The target is a phage tail protein from Burkholderiales.

Target sequence: MQKEVFQADDNGLFLYQTLANELALTPGKFNIPFGAYEDAPPQPAQGQWPRRVGDAWTMVEDYRTTPLWVVESGAPYSIGTEHAGVDGNVSYPGWGPLPAWLTEVAPKPPASQPVAAA

Starting minibinder sequence: SEEFKREVRRRFARYMEEQEERFFKHMPASPAFEREMRKIMNKRMQRVLEEFLAEHPDAEVEEAVHFLNYEHSKLFHKEFNKRRLQ

The predicted pose of the binder on its target:
């Protein structure tokens, strides 16, 4: 027997549906991969994506496909890039609350600016 | 038993191939990145199997495959996340 399970990534973000096989030695129990769950996530919404937290799916803000800019410099921001913050380098993984140093509003270009370097 | 180890390796190799193929279908990466990931996971999971069998000499094939499937999922997603950030 197989059952539908729902795989999350290392951060708990929903990835895809897959299958788990029933255990022959323990009928009614299934071989569930680490990070996969038996309950379906909520349907994704615009700008939001399911994330596993403990024993429940939650919805988080999802900017992974949204263009972002650094507020201070107006430079385009590439997800995961280090940014100099108040308490050292910070980065945004592309999901969760948008930090104050990022915006989804494109700045008015006075001239092209280079992307921030490491 | 060599028959036991051979069967476990065969079943797990199929599982690993199927899961990694499904993952990269949804999370495409360069062919070189995918080959490197598969190579690393294959080597790492061989060690995981050997350690499991040393600690559980009486394990059945299903128990070993179940353990390997679980560990593969955990280690693969961690390694992928680590490497895509490099």
């Amino acid at each position: 027997m197989q059952k539908e399970v729902f795989q999350a990534d290392d951060n708990g973000l929903f990835l895809y549906q897959t299958l788990a096989n029933e255990l022959a030695l323990t009928p009614g129990k299934f071989n569930i991969p680490f990070g996969a769950y038996e309950d379906a996530p909520p349907q994704p919404a615009q700008g939001q994506w399911p994330r596993r937290v403990g024993d429940a799916w939650t919805m988080v803000e999802d900017y992974r496909t949204t263009p972002l800019w650094v507020v201070e410099s107006g430079a385009p921001y590439s997800i995961g890039t280090e940014h100099a913050g108040v308490d050292g380098n910070v980065s945004y993984p592309g999901w969760g609350p948008l930090p104050a140093w990022l915006t989804e509003v494109a700045p008015k270009p006075p001239a092209s600016q280079p992307v921030a370097a490491a | 038993s060599e028959e036991f180890k051979r069967e476990v390796r065969r079943r797990f190799a199929r599982y690993m191939e199927e899961q990694e193929e499904r993952f990269f279908k949804h999370m495409p990466a360069s062919p070189a990145f995918e080959r490197e990931m598969r190579k690393i996971m294959n080597k790492r999971m061989q060690r995981v199997l050997e350690e499991f069998l040393a600690e559980h000499p009486d394990a059945e094939v299903e128990e070993a495959v179940h353990f390997l499937n679980y560990e593969h999922s955990k280690l693969f997603h961690k390694e992928f996340n680590k490497r895509r950030l490099q």

All structures and changes in binding described here are computed predictions, not measurements.

The first candidate carries E60Q, in a binder loop where the glutamate rests against target L25. Predicted binding after this mutation is essentially unchanged, and the starting design is kept. Q60 makes the same contact. Glutamine is close to glutamate in size but neutral, so touching this leucine probably does not depend on charge.

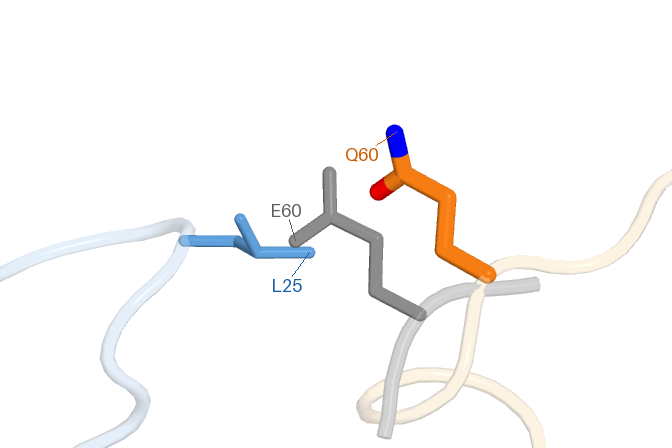
Close-up of E60Q near target L25, with the old side chain in gray, the new one in orange and target residues in blue. The close-ups each come from a single predicted structure, whose polar contacts are dashed; the text goes by what most predictions agree on, which may be fewer bonds.

The next candidate combines E62I and K74Y in the binder's helix 3. E62 packs against target L23 and A24 and hydrogen-bonds to the backbone of A24 and L25, while K74 lies against target F34. Predicted binding suffers badly, and no reliable bound arrangement emerges. Isoleucine cannot make the glutamate's hydrogen bonds, and tyrosine may crowd F34, but the pairing leaves it unclear which mutation is responsible.

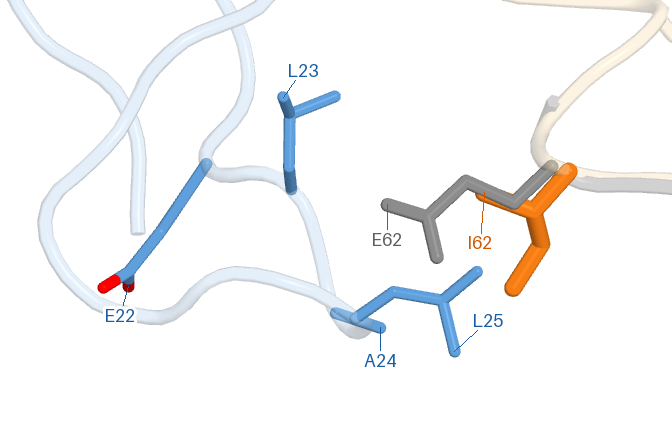
E62I beside target E22, L23, A24 and L25, with the variant laid onto the earlier design's pose.

R22S shortens an arginine in helix 1 that lies along target strand residues Y16 and T18 and hydrogen-bonds to T18. With this mutation on the binder, predicted binding is down from the best design so far. The complex can no longer be modelled with confidence. Serine is polar, but probably too short to cover the tyrosine and reach the threonine.

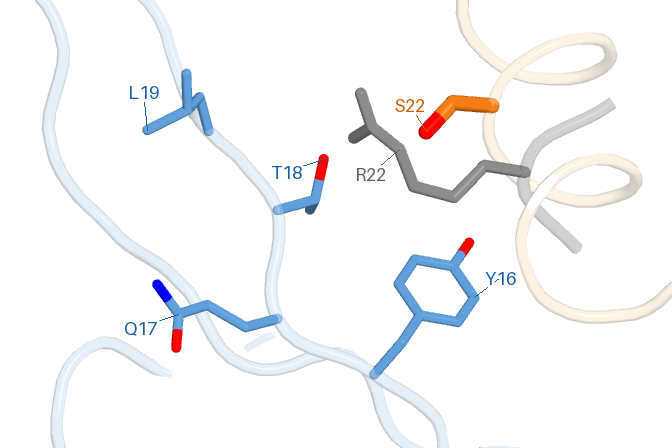
R22S with target Y16, Q17, T18 and L19.

R22K replaces the same arginine, which spans target Y16 and T18, with lysine. Binding is predicted to improve, making this the best design so far. K22 keeps the contact with Y16 and the hydrogen bond to T18, though it packs less against T18, and binder K78 now meets target D10. Lysine may suit the strand because it supplies a long chain and a hydrogen-bond donor with a smaller tip.

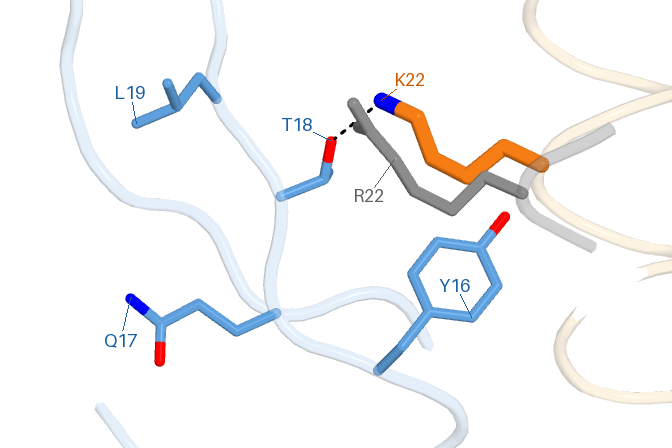
R22K alongside target Y16, Q17, T18 and L19.

With K22 in place, Q19F changes a helix 1 glutamine that only grazes target Y16. Here predicted binding suffers severely, and the mutation is discarded. The binder settles in a different orientation, in which F19 has no lasting contact with the target. A rigid ring may not fit the original arrangement, although the contacts do not show why.

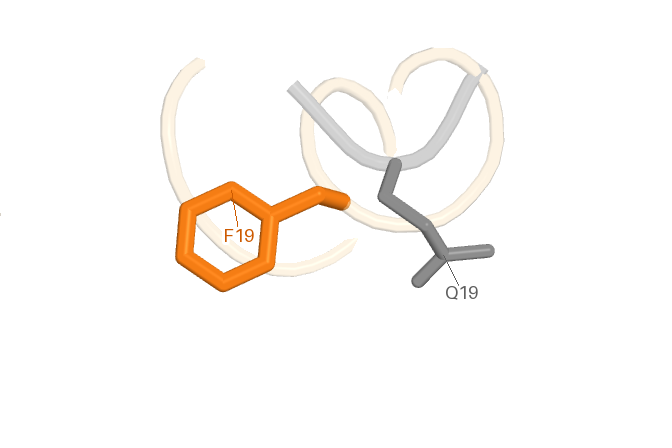
Q19F, with the old binder laid onto the new pose and no target residue close enough to be drawn.

Y15Q, also in helix 1, replaces a tyrosine that just brushes target P33. This mutation puts predicted binding above the best design so far, and it is carried forward. Q15 hydrogen-bonds to target N31, while binder H77 loses its contact with target D9 and binder N81 its hydrogen bond to target N11. Glutamine and asparagine amides can each donate and accept hydrogen bonds, so a well-matched polar pair plausibly does more here than a loosely placed ring.

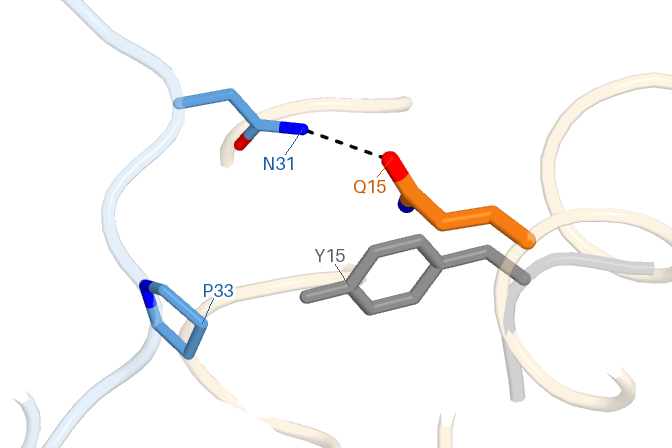
Y15Q near target N31 and P33.

On the design carrying Q15 and K22, M27R alters a loop methionine that packs against target L15. Predicted binding stays about the same, so M27 remains. R27 still touches L15 and adds a salt bridge to target D9, and binder H77 gains contacts with target D9 and D10. However, the new positive charge also sits near target R64. Repulsion may cancel the attraction, which is a reason to check all the neighbours of a new salt bridge.

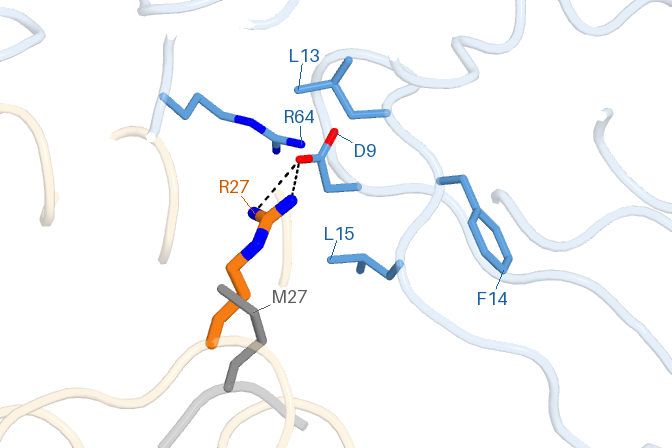
M27R among target D9, L13, F14, L15 and R64.

K74W puts tryptophan in place of the helix 3 lysine that lies against target F34. Modelled binding suffers heavily, with no dependable placement of the binder. Pairing aromatic rings can be favorable, but a flexible lysine can bend around a surface in ways a tryptophan cannot. Bulk is a plausible problem, and it may also have contributed in the candidate containing K74Y.

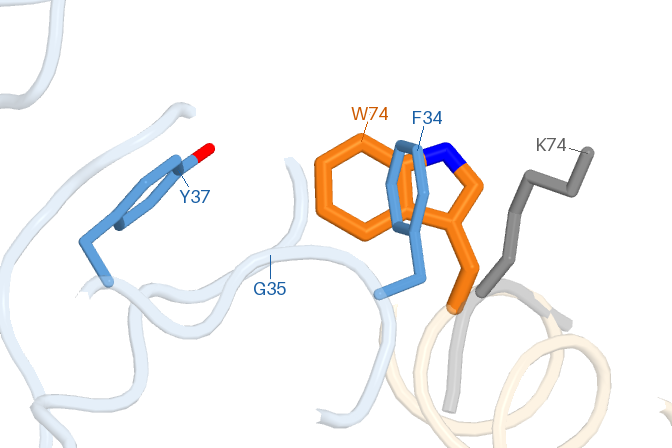
K74W near target F34, G35 and Y37, with the variant laid onto the earlier design's pose.

Another candidate pairs K22Y with E62T. Binder K22 covers target Y16 and T18 and hydrogen-bonds to T18, while E62 packs along target L23, A24 and L25 and bonds to that loop's backbone. Together, these mutations put predicted binding far below the best design so far, and the model finds no convincing complex. Tyrosine lacks lysine's flexibility and threonine lacks glutamate's carboxylate, so either or both could be responsible.

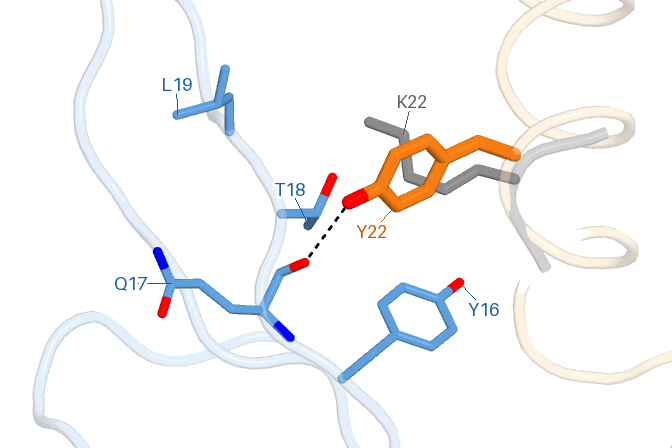
K22Y with target Y16, Q17, T18 and L19.

F23W enlarges a helix 1 phenylalanine that sits against target L15 and Y16. Predicted binding after this mutation is sharply reduced. W23 touches L15 and target D9 but leaves Y16. Binder K22 stops packing against target T18, and binder N81 replaces K78 against target D10. The larger ring system seems to shift the binder and disturb its fit along the strand.

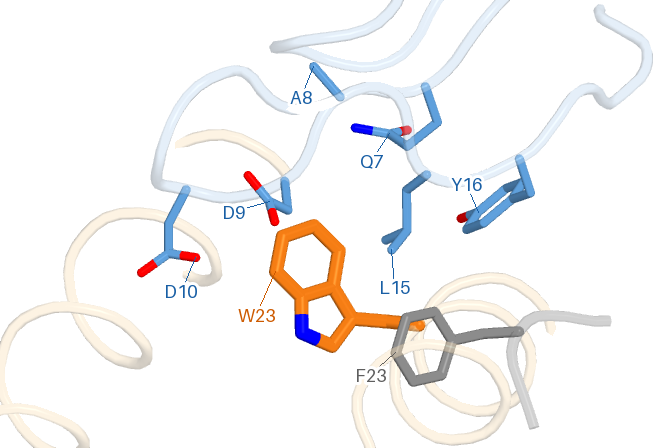
F23W with target Q7, A8, D9, D10, L15 and Y16.

K78Y changes the helix 3 lysine that touches target D10. In the prediction, binding suffers, and the lysine stays. Y78 still lies against D10, but binder K22 loses its packing on target T18. Removing a positive charge beside an aspartate may cost some attraction, and the distant change suggests a small shift of the whole binder.

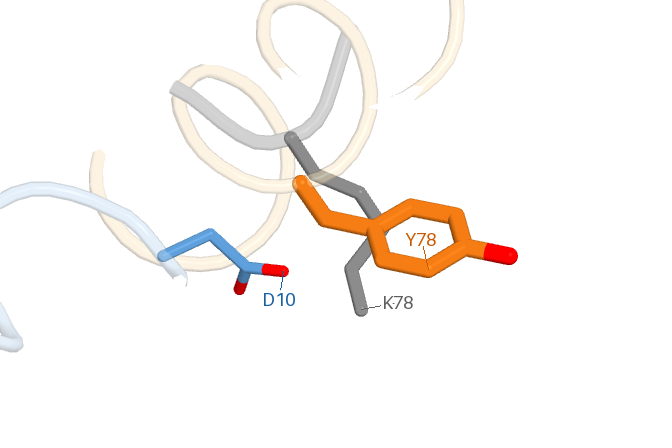
K78Y next to target D10.

F12L and F23V together shrink a pair of helix 1 phenylalanines. F12 has no persistent target contact, whereas F23 packs against target L15 and Y16. With both on the binder, predicted binding is up, and this becomes the best design so far. L12 also stays clear of the target, and V23 touches only Y16. Binder N81 now meets target D10 and hydrogen-bonds to target N11, while binder H66 loses its hydrogen bond to target N31. Smaller side chains may let the helices settle more comfortably, but neither mutation can be credited separately.

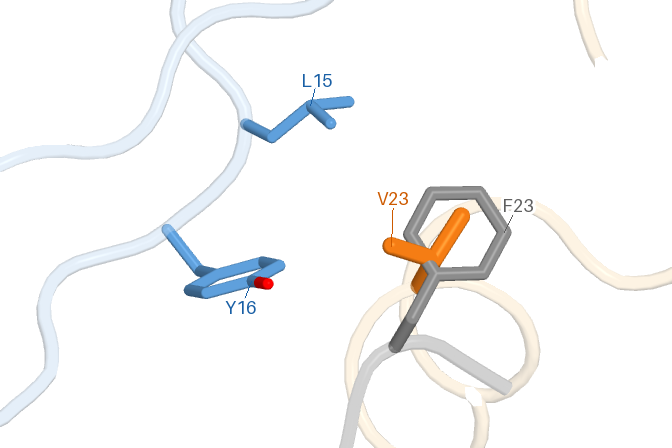
F23V beside target L15 and Y16.

On the design that now includes L12 and V23, K22R restores the original arginine where lysine packs on target Y16 and T18 and hydrogen-bonds to T18. Predicted binding is greatly reduced, and the binder has no trustworthy position on the target. Arginine made these same contacts in the starting design, so it is not simply incompatible with the strand. The intervening mutations may have left less room for it.

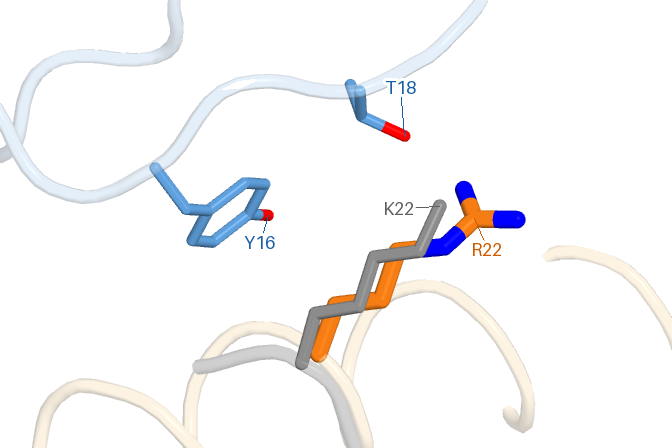
K22R by target Y16 and T18, with the variant laid onto the earlier design's pose.

N69H replaces a helix 3 asparagine that both touches and hydrogen-bonds to target N31. Predicted binding is largely unaffected, and N69 is retained. H69 gives up the hydrogen bond but lies against both N31 and target P33. Contact between the histidine and proline rings may make up for the lost polar interaction.

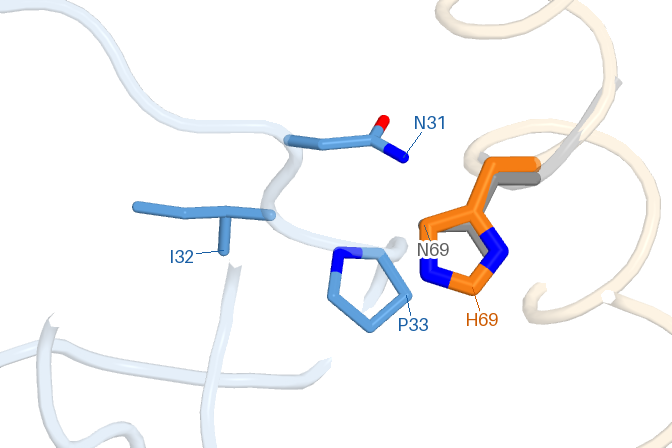
N69H with target N31, I32 and P33.

S73K lengthens a helix 3 serine that nestles against target P33 and F34 and hydrogen-bonds to the F34 backbone. This mutation leaves predicted binding far below the best design so far, without a credible bound structure. A serine that reaches the target backbone implies a close approach, which probably leaves no space for a long, charged side chain.

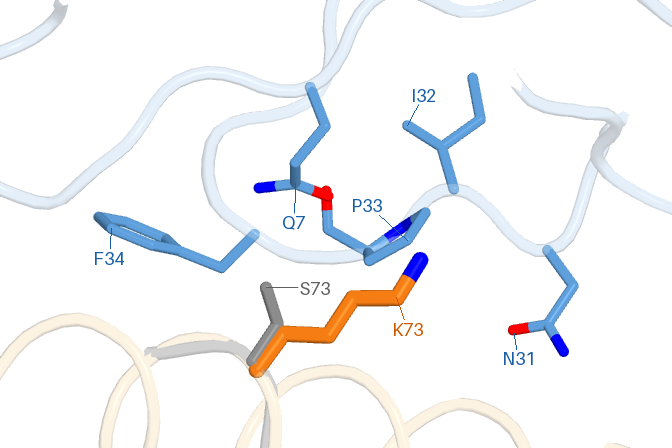
S73K near target Q7, N31, I32, P33 and F34, with the variant laid onto the earlier design's pose.

Y70R swaps out a helix 3 tyrosine that leans on target F34. Computed binding afterward is much as before, so the tyrosine stays. R70 also packs against F34. Arginine's long chain and flat tip can cover an aromatic surface, which suggests that this position needs coverage more than a ring of its own.

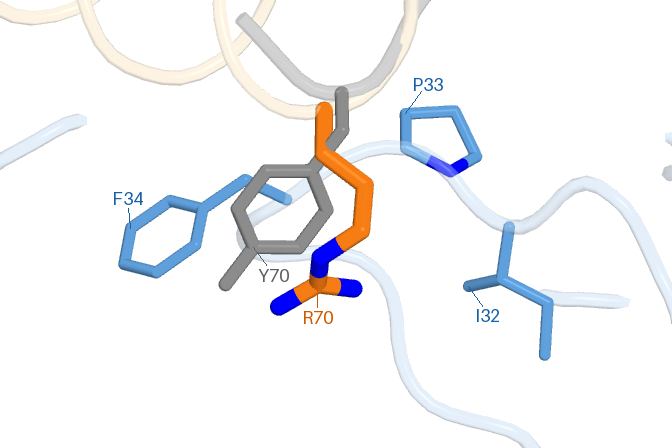
Y70R alongside target I32, P33 and F34.

S73N makes a more modest enlargement of the serine tucked against target P33 and F34. Binding is predicted to suffer greatly. N73 keeps the P33 contact and the hydrogen bond to the F34 backbone, and adds one to target Q7, but no longer packs on F34. Binder H66 gains a hydrogen bond to target N31, and binder Y70 reaches P33. Meanwhile, binder Q15 and N69 lose their bonds to N31, and binder K22 stops packing on target T18. As with lysine, extra size is the likely cause, here apparently unsettling contacts across both helices.

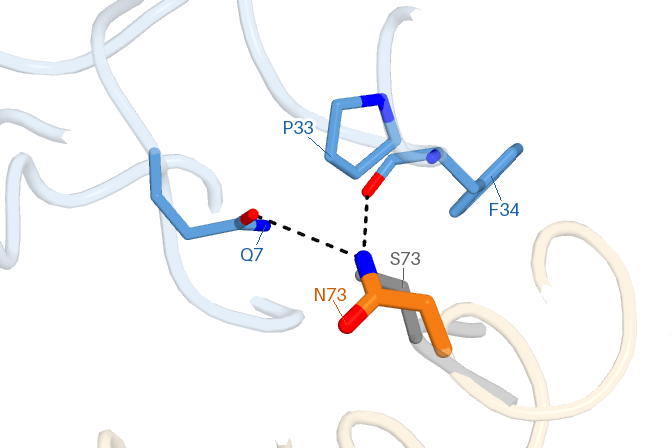
S73N with target Q7, P33 and F34.

H26Y exchanges a helix 1 histidine that rests on target Y16. With tyrosine here, predicted binding is level with the best design so far, and H26 is kept. Y26 touches the same residue. Either flat ring seems able to cover the target tyrosine, with no evident benefit from the larger one.

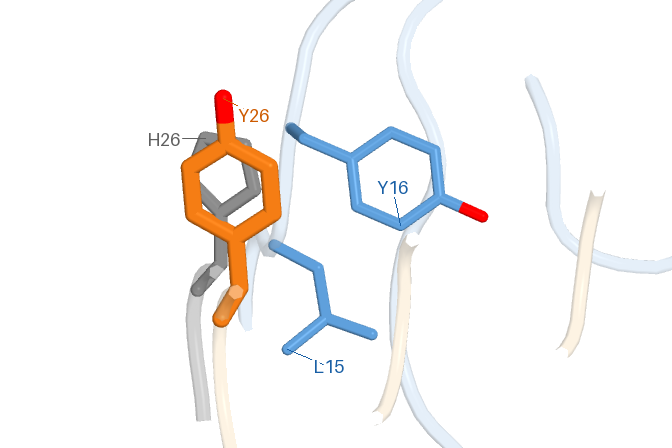
H26Y beside target L15 and Y16.

E62D shortens the glutamate that packs along target L23, A24 and L25 and hydrogen-bonds to the backbone of A24 and L25. Predicted binding shows little change, and E62 remains. D62 preserves the backbone bonds while packing only on L25, and binder N69 picks up a contact with target P33. This suggests that a carboxylate facing the loop's backbone NH groups matters more than the length of the chain carrying it.

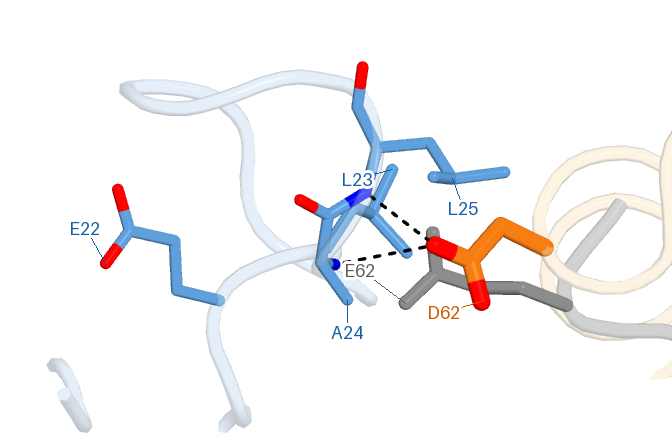
E62D with target E22, L23, A24 and L25.

The best design overall carries F12L, Y15Q, R22K and F23V. It is predicted to bind far better than the starting design, and its interface is modelled with confidence.

Final sequence: SEEFKREVRRRLARQMEEQEEKVFKHMPASPAFEREMRKIMNKRMQRVLEEFLAEHPDAEVEEAVHFLNYEHSKLFHKEFNKRRLQ

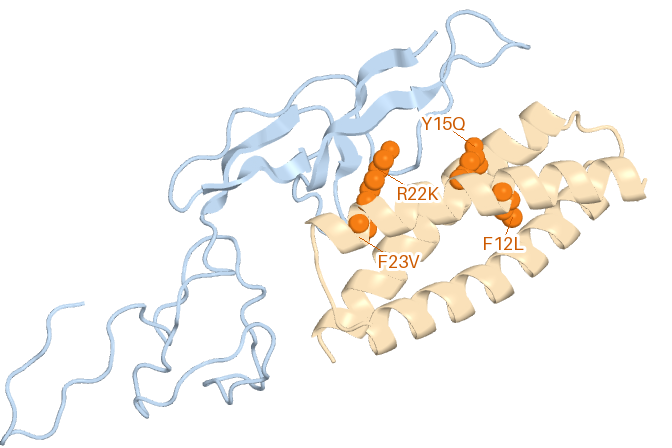
The final complex, with the target in pale blue, the binder in pale orange and side chains that differ from the start as orange spheres.

Against this target, the predictions favor close fit and well-placed hydrogen bonds over added bulk. Along the target's L15, Y16 and T18 strand, they favor lysine at binder position 22, histidine or tyrosine at 26, and methionine or arginine at 27. Valine at 23 is favored together with leucine at 12. Target N31 is well served by glutamine at binder position 15, with H66 and either asparagine or histidine at 69 alongside.

For the target's L23 to L25 loop, the predictions support a carboxylate at binder position 62, while 60 need not be charged. At target P33 and F34, they favor a small serine at 73 bonding to the backbone, flanked by tyrosine or arginine at 70 and a flexible lysine at 74. Binder H77 and N81 supply polar contacts around target Q7, D10 and N11.

The changes to avoid, by these predictions, are enlarging binder S73, placing serine at 22 or returning it to arginine, and introducing phenylalanine at 19, tryptophan at 23 or 74, or tyrosine at 78. A new hydrogen bond or salt bridge appears worthwhile only when it outweighs what it disturbs nearby and across the interface.